Mutating a minibinder against a DUF4440 domain-containing protein

The target is a DUF4440 domain-containing protein from Alphaproteobacteria.

Target sequence: MNMTDTTRDAKTAQDIKELEERRRVAMLAADVATLDKLFAEQMVYTHSNAATDNKAEYLDKLGQRHFDYRELAFLDQDIRLAGDAALVTGRMTGEVVIAGALRKLNGQTTVVWIKQDAGWQLLAFQSTPIPAV

Starting binder sequence: GIKEFSEEHLYQLTQRNEEFAEKGATLEQLEELLELLEQLLAAARASGADQNNIDFIESMIEVTRERVAEARAARQ

The predicted pose of the binder on its target:
């Protein structure tokens, strides 16, 4: 590891951390305009029940309040850089109302951000639920 | 009817709940969804399904009961 790579890695990790916080706040606020800027056009969001949304589907459901995030925390985030990609692993907890029904969130997550001309954008999200026994 | 719990049953009833919330539903459709959700809950409890799934089914039952009550009141 050389000085240039260490400096670039540190700045990229900080940028991704800030983007993840913006995403968290936007989800809680149902801020479709902010998420529209954060999501890549080819984004795929895989929910803990294996249902998938593309960018348009996710934003429509959030804007129409089919997803109403009540609490949301991103915990134990680890950021790994691979070229123009940043992988964020961690744990997502919270509560979301989905079409009137409350679902508790507790899952291990993988998030992929990719560097585009417009800046870093979220390309993929995947959650694997942690059983509540 | 639903006699055994499966993730596919949960997925299908979840999608129906979302569709009804988006596009509306008749009283009869809501009553059918409620019956199926109650069957799914009983099957989930009997099989020891994941508690987060059980809690979610219970929440869908609660909201569906409210929608049934509202639809019945609107007919009066």
């Amino acid at each position: 590891m050389n000085m240039t790579d260490t400096t670039r890695d540190a700045k990229t990790a900080q940028d991704i951390k800030e983007l993840e916080e913006r995403r968290r706040v936007a989800m809680l606020a149902a801020d479709v305009a902010t998420l529209d800027k954060l999501f890549a056009e080819q984004m795929v969001y895989t929910h803990s029940n294996a249902a998938t949304d593309n960018k348009a589907e996710y934003l429509d459901k959030l804007g129409q309040r089919h997803f109403d995030y009540r609490e949301l925390a991103f915990l134990d985030q680890d950021i790994r850089l691979a070229g123009d990609a940043a992988l964020v692993t961690g744990r997502m907890t919270g509560e979301v109302v989905i079409a009137g029904a409350l679902r508790k969130l507790n899952g291990q997550t993988t998030v992929v951000w990719i560097k585009q001309d417009a800046g870093w954008q979220l390309l993929a999200f995947q959650s694997t639920p942690i059983p509540a026994v | 009817g639903i006699k055994e719990f499966s993730e596919e049953h949960l997925y299908q009833l979840t999608q129906r709940n979302e569709e009804f919330a988006e596009k509306g539903a008749t009283l009869e459709q809501l009553e059918e969804l409620l019956e199926l959700l109650e069957q799914l809950l009983a099957a989930a409890r009997a099989s020891g399904a994941d508690q987060n799934n059980i809690d979610f089914i219970e929440s869908m039952i609660e909201v569906t009961r409210e929608r049934v009550a509202e639809a019945r009141a609107a007919r009066q």

All structures and outcomes here are computed predictions, and none has been tested by experiment.

1. What does T14E+E22L do to the starting binder? The pair is computed to be favorable and is carried forward. In helix 1, T14 has no steady partner, whereas E14 rests against the target's N49, hydrogen bonds to it and forms a salt bridge with target R103. E22 sits near the like charge of target D60, while L22 lies against target H66. The binder's D50 also gains packing with target A132. Both new polar bonds and relief of repulsion may contribute.

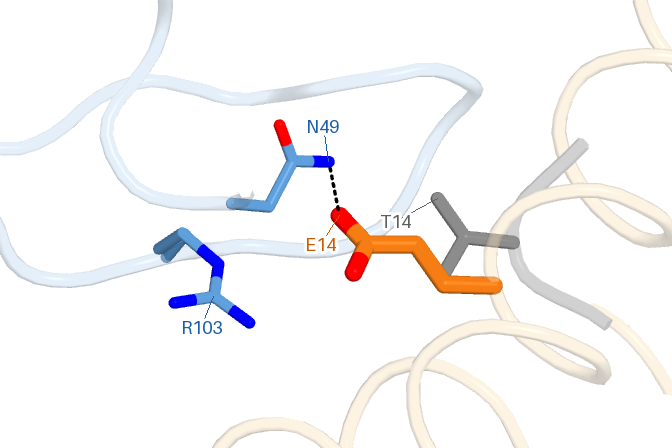
T14E is shown by target N49 and R103, with the old side chain gray, the new one orange and target residues blue. Each close-up shows one of several predicted models, with close polar atoms joined by dashes; the text counts only contacts that most of the models share.

2. How does Q15N+E18Q, also in helix 1, fare? It is computed to be favorable, and this variant becomes the best design so far. Q15 only grazes target N49 and A51, but the shorter N15 hydrogen bonds to N49. Q18 keeps the glutamate's hydrogen bond to target H66 and its packing with H66 and I98, though not with A99. The binder's Y11 gains contact with target N49, while E14 loses its salt bridge and D50 leaves target P131. The credit cannot be divided from this round alone.

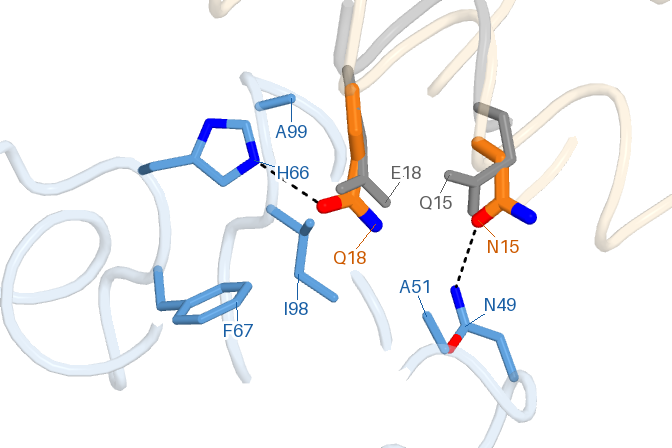
Q15N+E18Q is shown among target N49, A51, H66, F67, I98 and A99.

3. What happens with E14T+F56I? This round is computed to be strongly unfavorable, so neither mutation is kept. Beforehand, E14 hydrogen bonds to target N49, and F56 in helix 3 covers target A101, L102 and R103. The variant cannot be placed reliably, leaving its contacts unknown. Two shorter, branched side chains may fail to reach those partners.

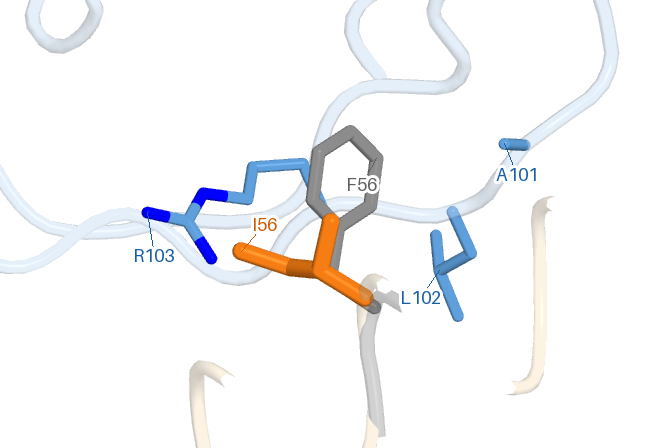
F56I is overlaid on the earlier design's pose, by target A101, L102 and R103.

4. And Q18Y+N52M? The combination is computed to be highly unfavorable and is dropped. Q18 had engaged target H66 and I98, while N52 in helix 3 had only brushed target R103 and K104. No dependable arrangement emerges for the variant. A bulky tyrosine might not fit the glutamine's site, but the methionine could share the blame.

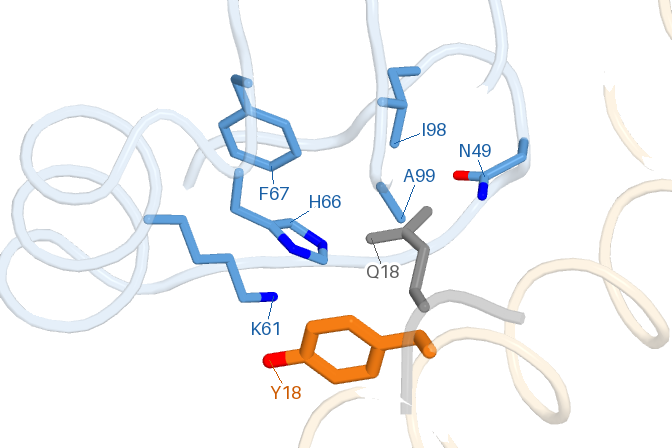
Q18Y is laid onto the earlier design's pose, near target H66, F67 and I98.

5. What comes of reversing an earlier mutation with Q18E? The reversal is computed to be unfavorable, and Q18 stays. Either side chain hydrogen bonds to target H66 and lies against H66 and I98, and the binder's D50 even regains target P131, so the contacts do not explain the result. One possibility is that a charged group is more costly than a neutral amide to shield from water here.

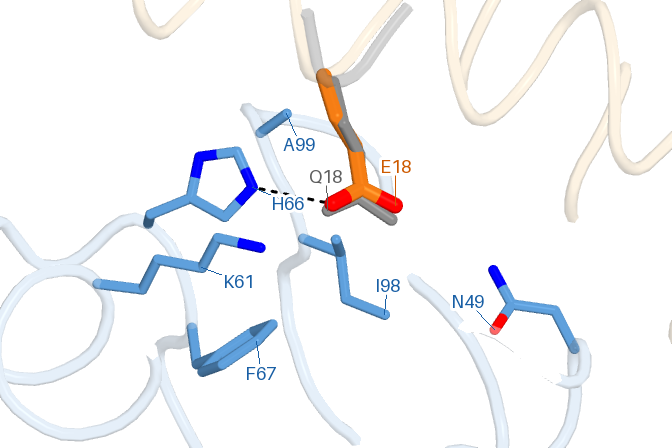
Q18E appears with target residues including H66, F67, I98 and A99.

6. How does helix 3 take N53L? This single mutation is computed to be strongly unfavorable and is set aside. N53 hydrogen bonds to target R103, and with leucine the binder has no trustworthy placement. Leucine is roughly similar in shape but its side chain cannot hydrogen bond, which suggests that the amide matters beside this arginine.

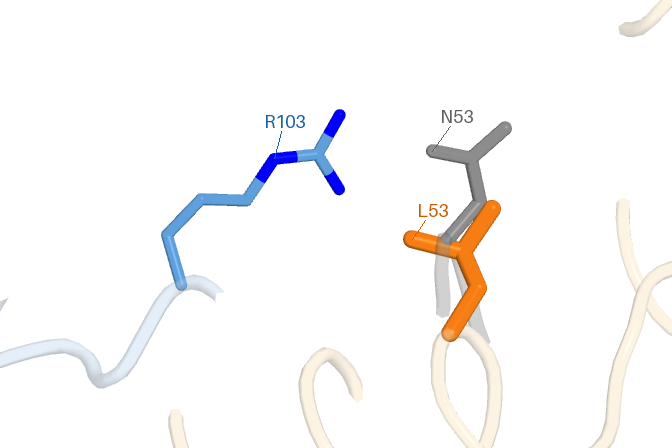
N53L is superimposed on the earlier design's pose, next to target R103.

7. What if the mutations are E14T+Q18E? Together they are computed to be very unfavorable, and the best design so far stands. T14 merely skims target N49, without the glutamate's hydrogen bond. E18 lies against target H66, I98 and A99 but lacks the bond to H66, although the binder's N17 gains one to the backbone of target A99. Since Q18E alone costs less, losing E14 probably adds to the damage.

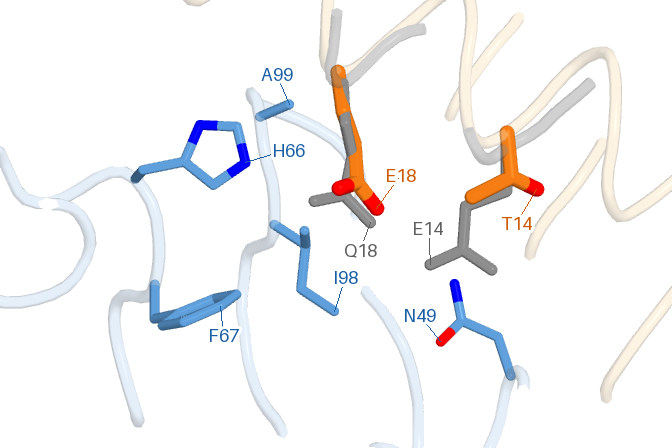
E14T+Q18E is shown with target N49, H66, F67, I98 and A99.

8. Where does Y11T+E14T lead? The result is computed to be sharply unfavorable and is not retained. Y11 and E14, about a turn apart on helix 1, both rest on target N49. T11 hardly reaches it, and T14 has no lasting contact. The binder's Q18 also loses target H66 and I98, so the two longer side chains may help position this stretch of helix.

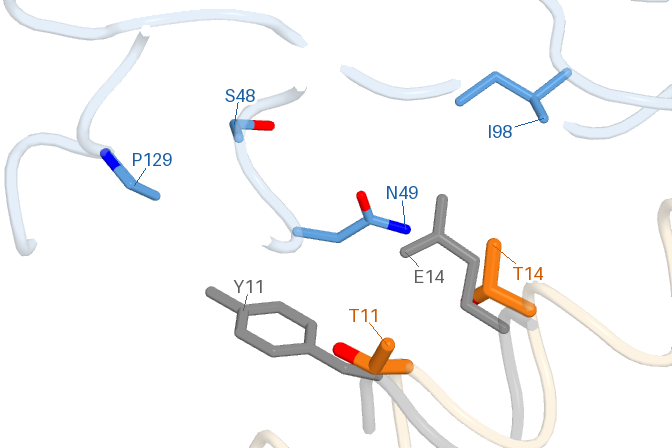
Y11T+E14T is drawn beside target S48, N49, I98 and P129.

9. What is the effect of N53D+F56H? It is computed to be strongly unfavorable, and both mutations are discarded. Aspartate might be expected to pair with target R103, yet D53 makes no steady contact where N53 had a hydrogen bond. H56 still meets R103 but gives up target A101 and L102, perhaps because its ring is smaller and more polar. The binder's Q18 also loses its bond to target H66.

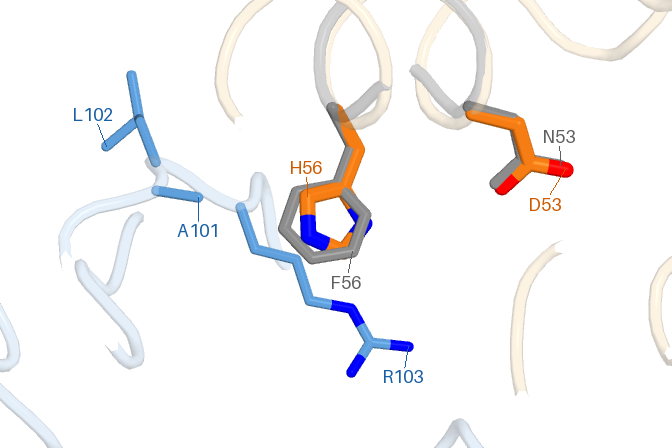
N53D+F56H is shown against target A101, L102 and R103.

10. How about E14N+A21T in helix 1? This pair is computed to be unfavorable by a wide margin and is left behind. N14 only brushes target N49 and I98, without the hydrogen bond and packing that E14 has with N49. T21 touches target A99 just as alanine does. The visible loss is at position 14, though its effect is not isolated.

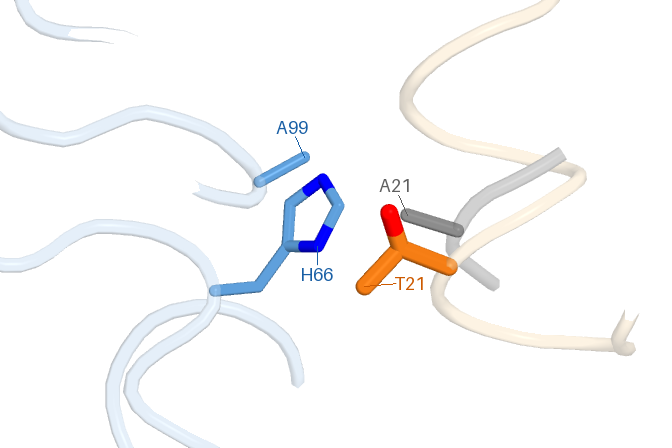
A21T is shown near target H66 and A99.

11. What does F56I do alone? The mutation is computed to be highly unfavorable, so F56 remains. Phenylalanine spans target A101, L102 and R103, whereas isoleucine scarcely reaches L102. In helix 1, E14 leaves target N49 and Q18 loses its bond to target H66. New salt bridges, from E14 to target R103 and from the binder's D55 to target K104, do not compensate. The broad aromatic ring seems to help seat both helices.

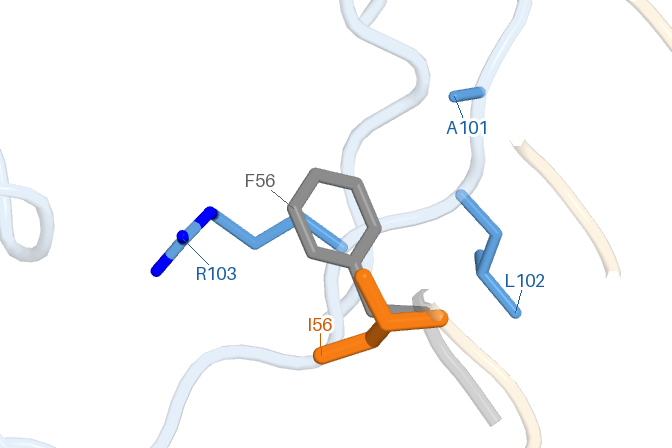
F56I is pictured with target A101, L102 and R103.

12. How does the design respond to M60W+V63Q? The change is computed to be strongly unfavorable and is not adopted. In helix 3, M60 lies against target A101 and V63 against target G100. The variant's position is too uncertain to assign contacts. Such small target residues allow a close approach, which a large indole or a longer, polar side chain might disturb.

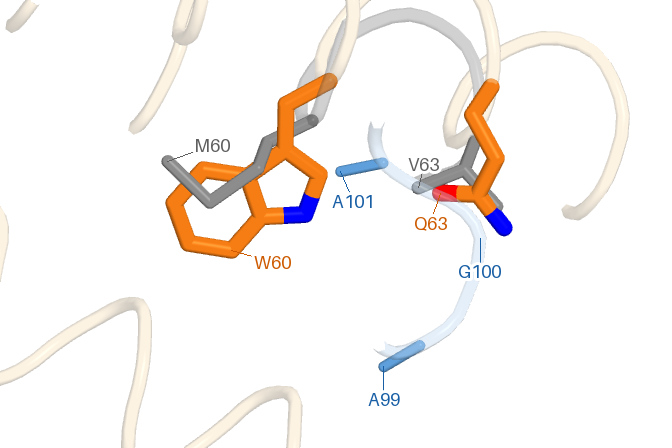
M60W+V63Q is shown by target A99, G100 and A101.

13. What follows from D50I+S59I? These mutations are computed to be very unfavorable, and neither is kept. The binder's loop residue D50 hydrogen bonds to the backbone of target A132, while S59 in helix 3 bonds to that of target L102 and touches A101. No reliable complex is predicted afterward. Isoleucine has no polar side-chain group to offer a backbone, a plausible cost at either site.

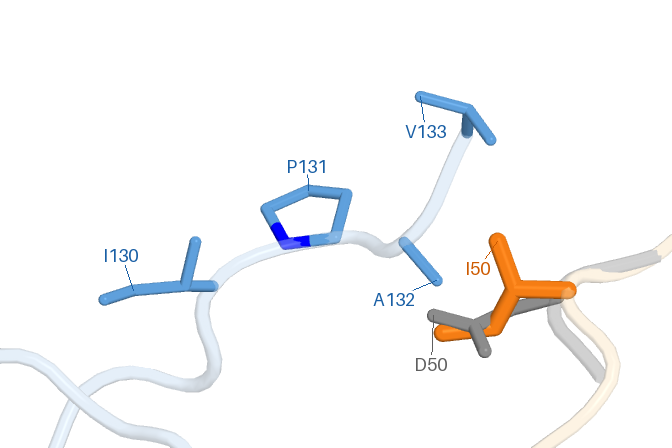
D50I is overlaid on the earlier design's pose, beside target I130, P131, A132 and V133.

14. What about R67V in helix 3? On its own it is computed to be strongly unfavorable, and arginine stays. R67 hydrogen bonds to the backbone of target A99, whereas V67 finds no steady partner. Valine is short and has no side-chain donor, so the lost bond is the likely cause.

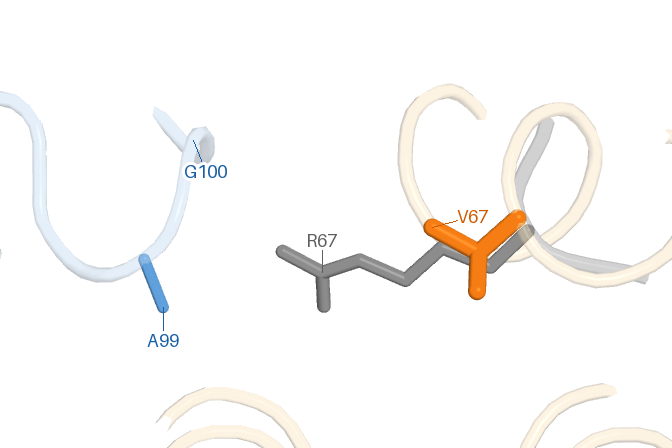
R67V is drawn with target A99 and G100.

15. How does E14W+A21S turn out? The round is computed to be heavily unfavorable, leaving the best design so far unchanged. It replaces the glutamate bonded to target N49 and the alanine resting on target A99, and the variant cannot be positioned with confidence. Tryptophan may be too bulky for the polar site, but serine's share is unknown.

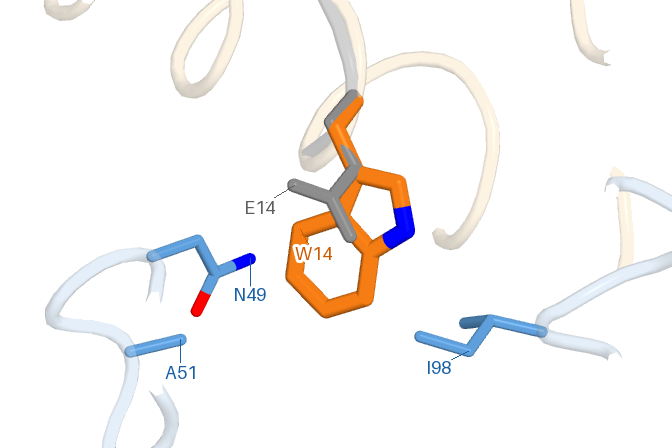
E14W is laid onto the earlier design's pose, near target N49, A51 and I98.

16. What does N15S+D50L bring? It is computed to be unfavorable and is not carried forward. S15 lacks the hydrogen bond that N15 makes to target N49. L50 nestles against target P131 and A132 but forfeits the aspartate's bond to the A132 backbone. The added nonpolar contact apparently does not repay the lost polar ones, though either mutation could be responsible.

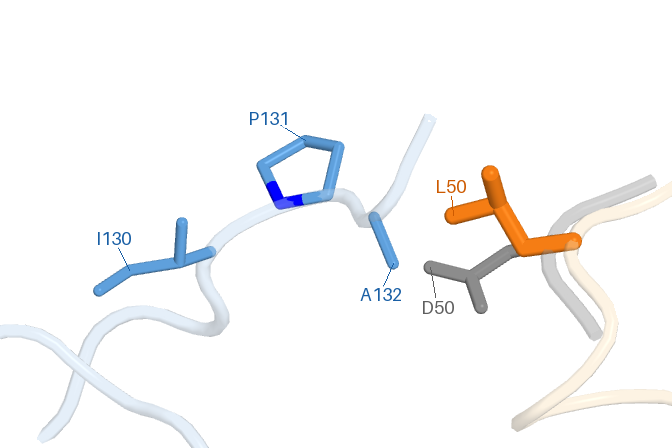
D50L is shown beside target I130, P131 and A132.

17. And what of E14D+V63S? The two are computed to be strongly unfavorable and are dropped. D14 still hydrogen bonds to target N49 and adds a salt bridge with target R103, but no longer packs against N49. S63 only grazes target A99 and G100, where valine sat against G100, and the binder's N53 loses its bond to R103. Lost packing or competition for the arginine could account for this.

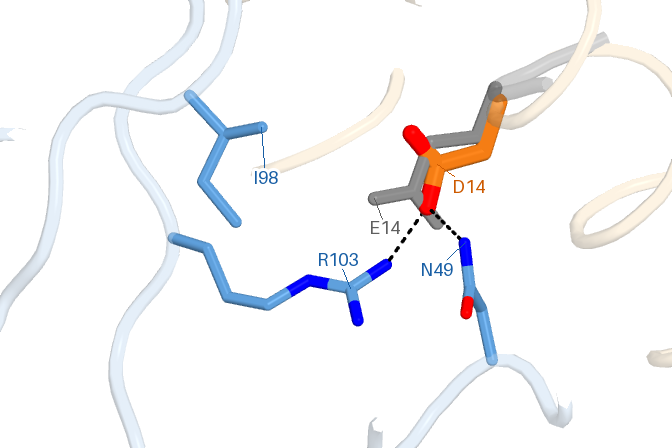
E14D appears with target N49, I98 and R103.

18. What results from F56D+R67Q? This variant is computed to be highly unfavorable and is set aside. It removes the ring covering target A101, L102 and R103 and the arginine bonded to the backbone of target A99, and no credible placement remains. That agrees with the single mutations at these positions, without showing which loss weighs more.

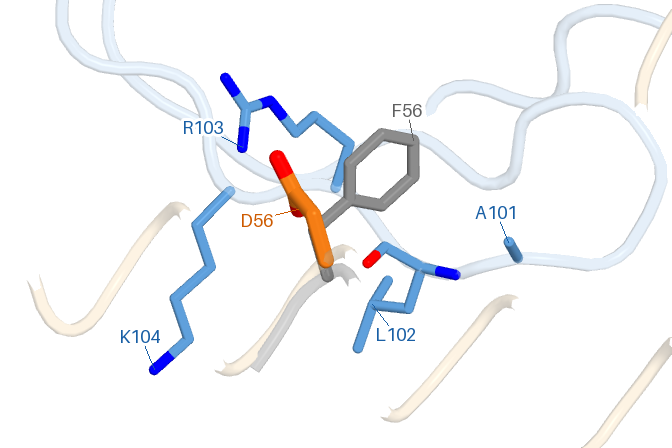
F56D is superimposed on the earlier design's pose, by target A101, L102, R103 and K104.

19. How does helix 1 take N17F? The mutation is computed to be favorable and is kept. N17 only skims target I98, A99 and A101, whereas F17 settles against A99 and A101. The binder's V63 gains contact with target A101, while A21 loses target A99. The larger, nonpolar ring probably covers these alanines better than a small amide can.

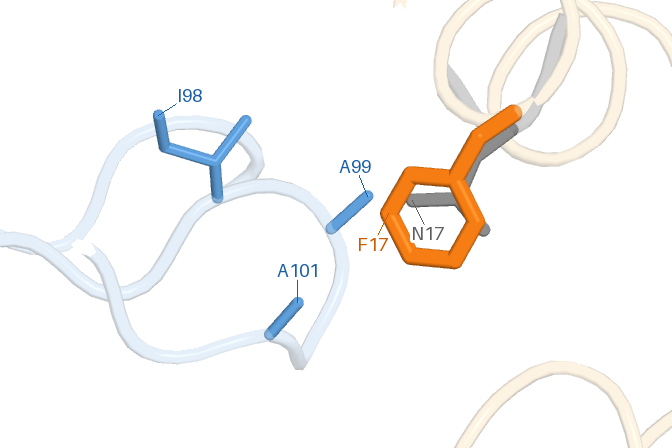
N17F is shown with target I98, A99 and A101.

The best design overall carries T14E+Q15N+N17F+E18Q+E22L, a set computed to be strongly favorable relative to the start, and its interface is predicted with confidence.

Final binder sequence: GIKEFSEEHLYQLENRFQEFALKGATLEQLEELLELLEQLLAAARASGADQNNIDFIESMIEVTRERVAEARAARQ

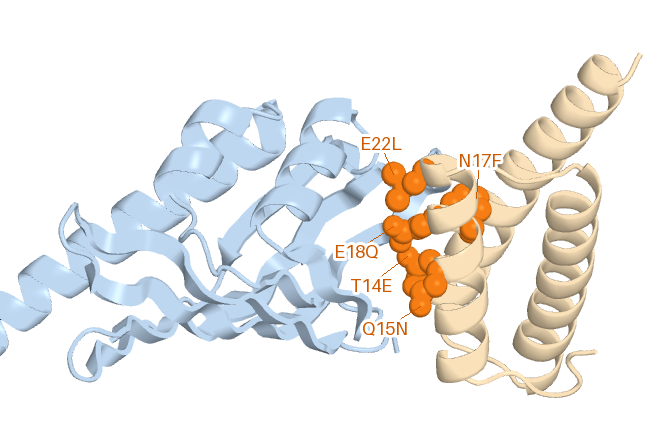
The whole final complex is shown with the target pale blue, the binder pale orange and the side chains that differ from the start as orange spheres.

So what does this target want from a binder? The predictions favor nonpolar side chains over its stretch from A99 to L102, flanked by well-placed hydrogen bonds. Single mutations give the clearest evidence. They favor phenylalanine at binder position 56, across target A101, L102 and R103, and at 17, against target A99 and A101. They also favor neutral amides, with N53 facing target R103 and Q18 facing target H66 and I98. Arginine is preferred to valine at binder position 67, although its bond to the target backbone is not among the final design's steady contacts.

Paired mutations give less direct support to glutamate at binder position 14 and tyrosine at 11, both against target N49, with Y11 also bonding to the backbone of target S48 in the final complex. The same caution applies to N15, to L22 against target H66, to V63 against target G100 and A101, and to the small polar D50 and S59, which bond to the target's backbone.

The predictions argue against shrinking the binder's ring at 56, putting a negative charge at 18, shortening E14 or exchanging hydrogen-bonding side chains for aliphatic ones. They also give little reason to pursue salt bridges at the expense of fit, since the variants that gain them while losing packing and hydrogen bonds are computed to be strongly unfavorable.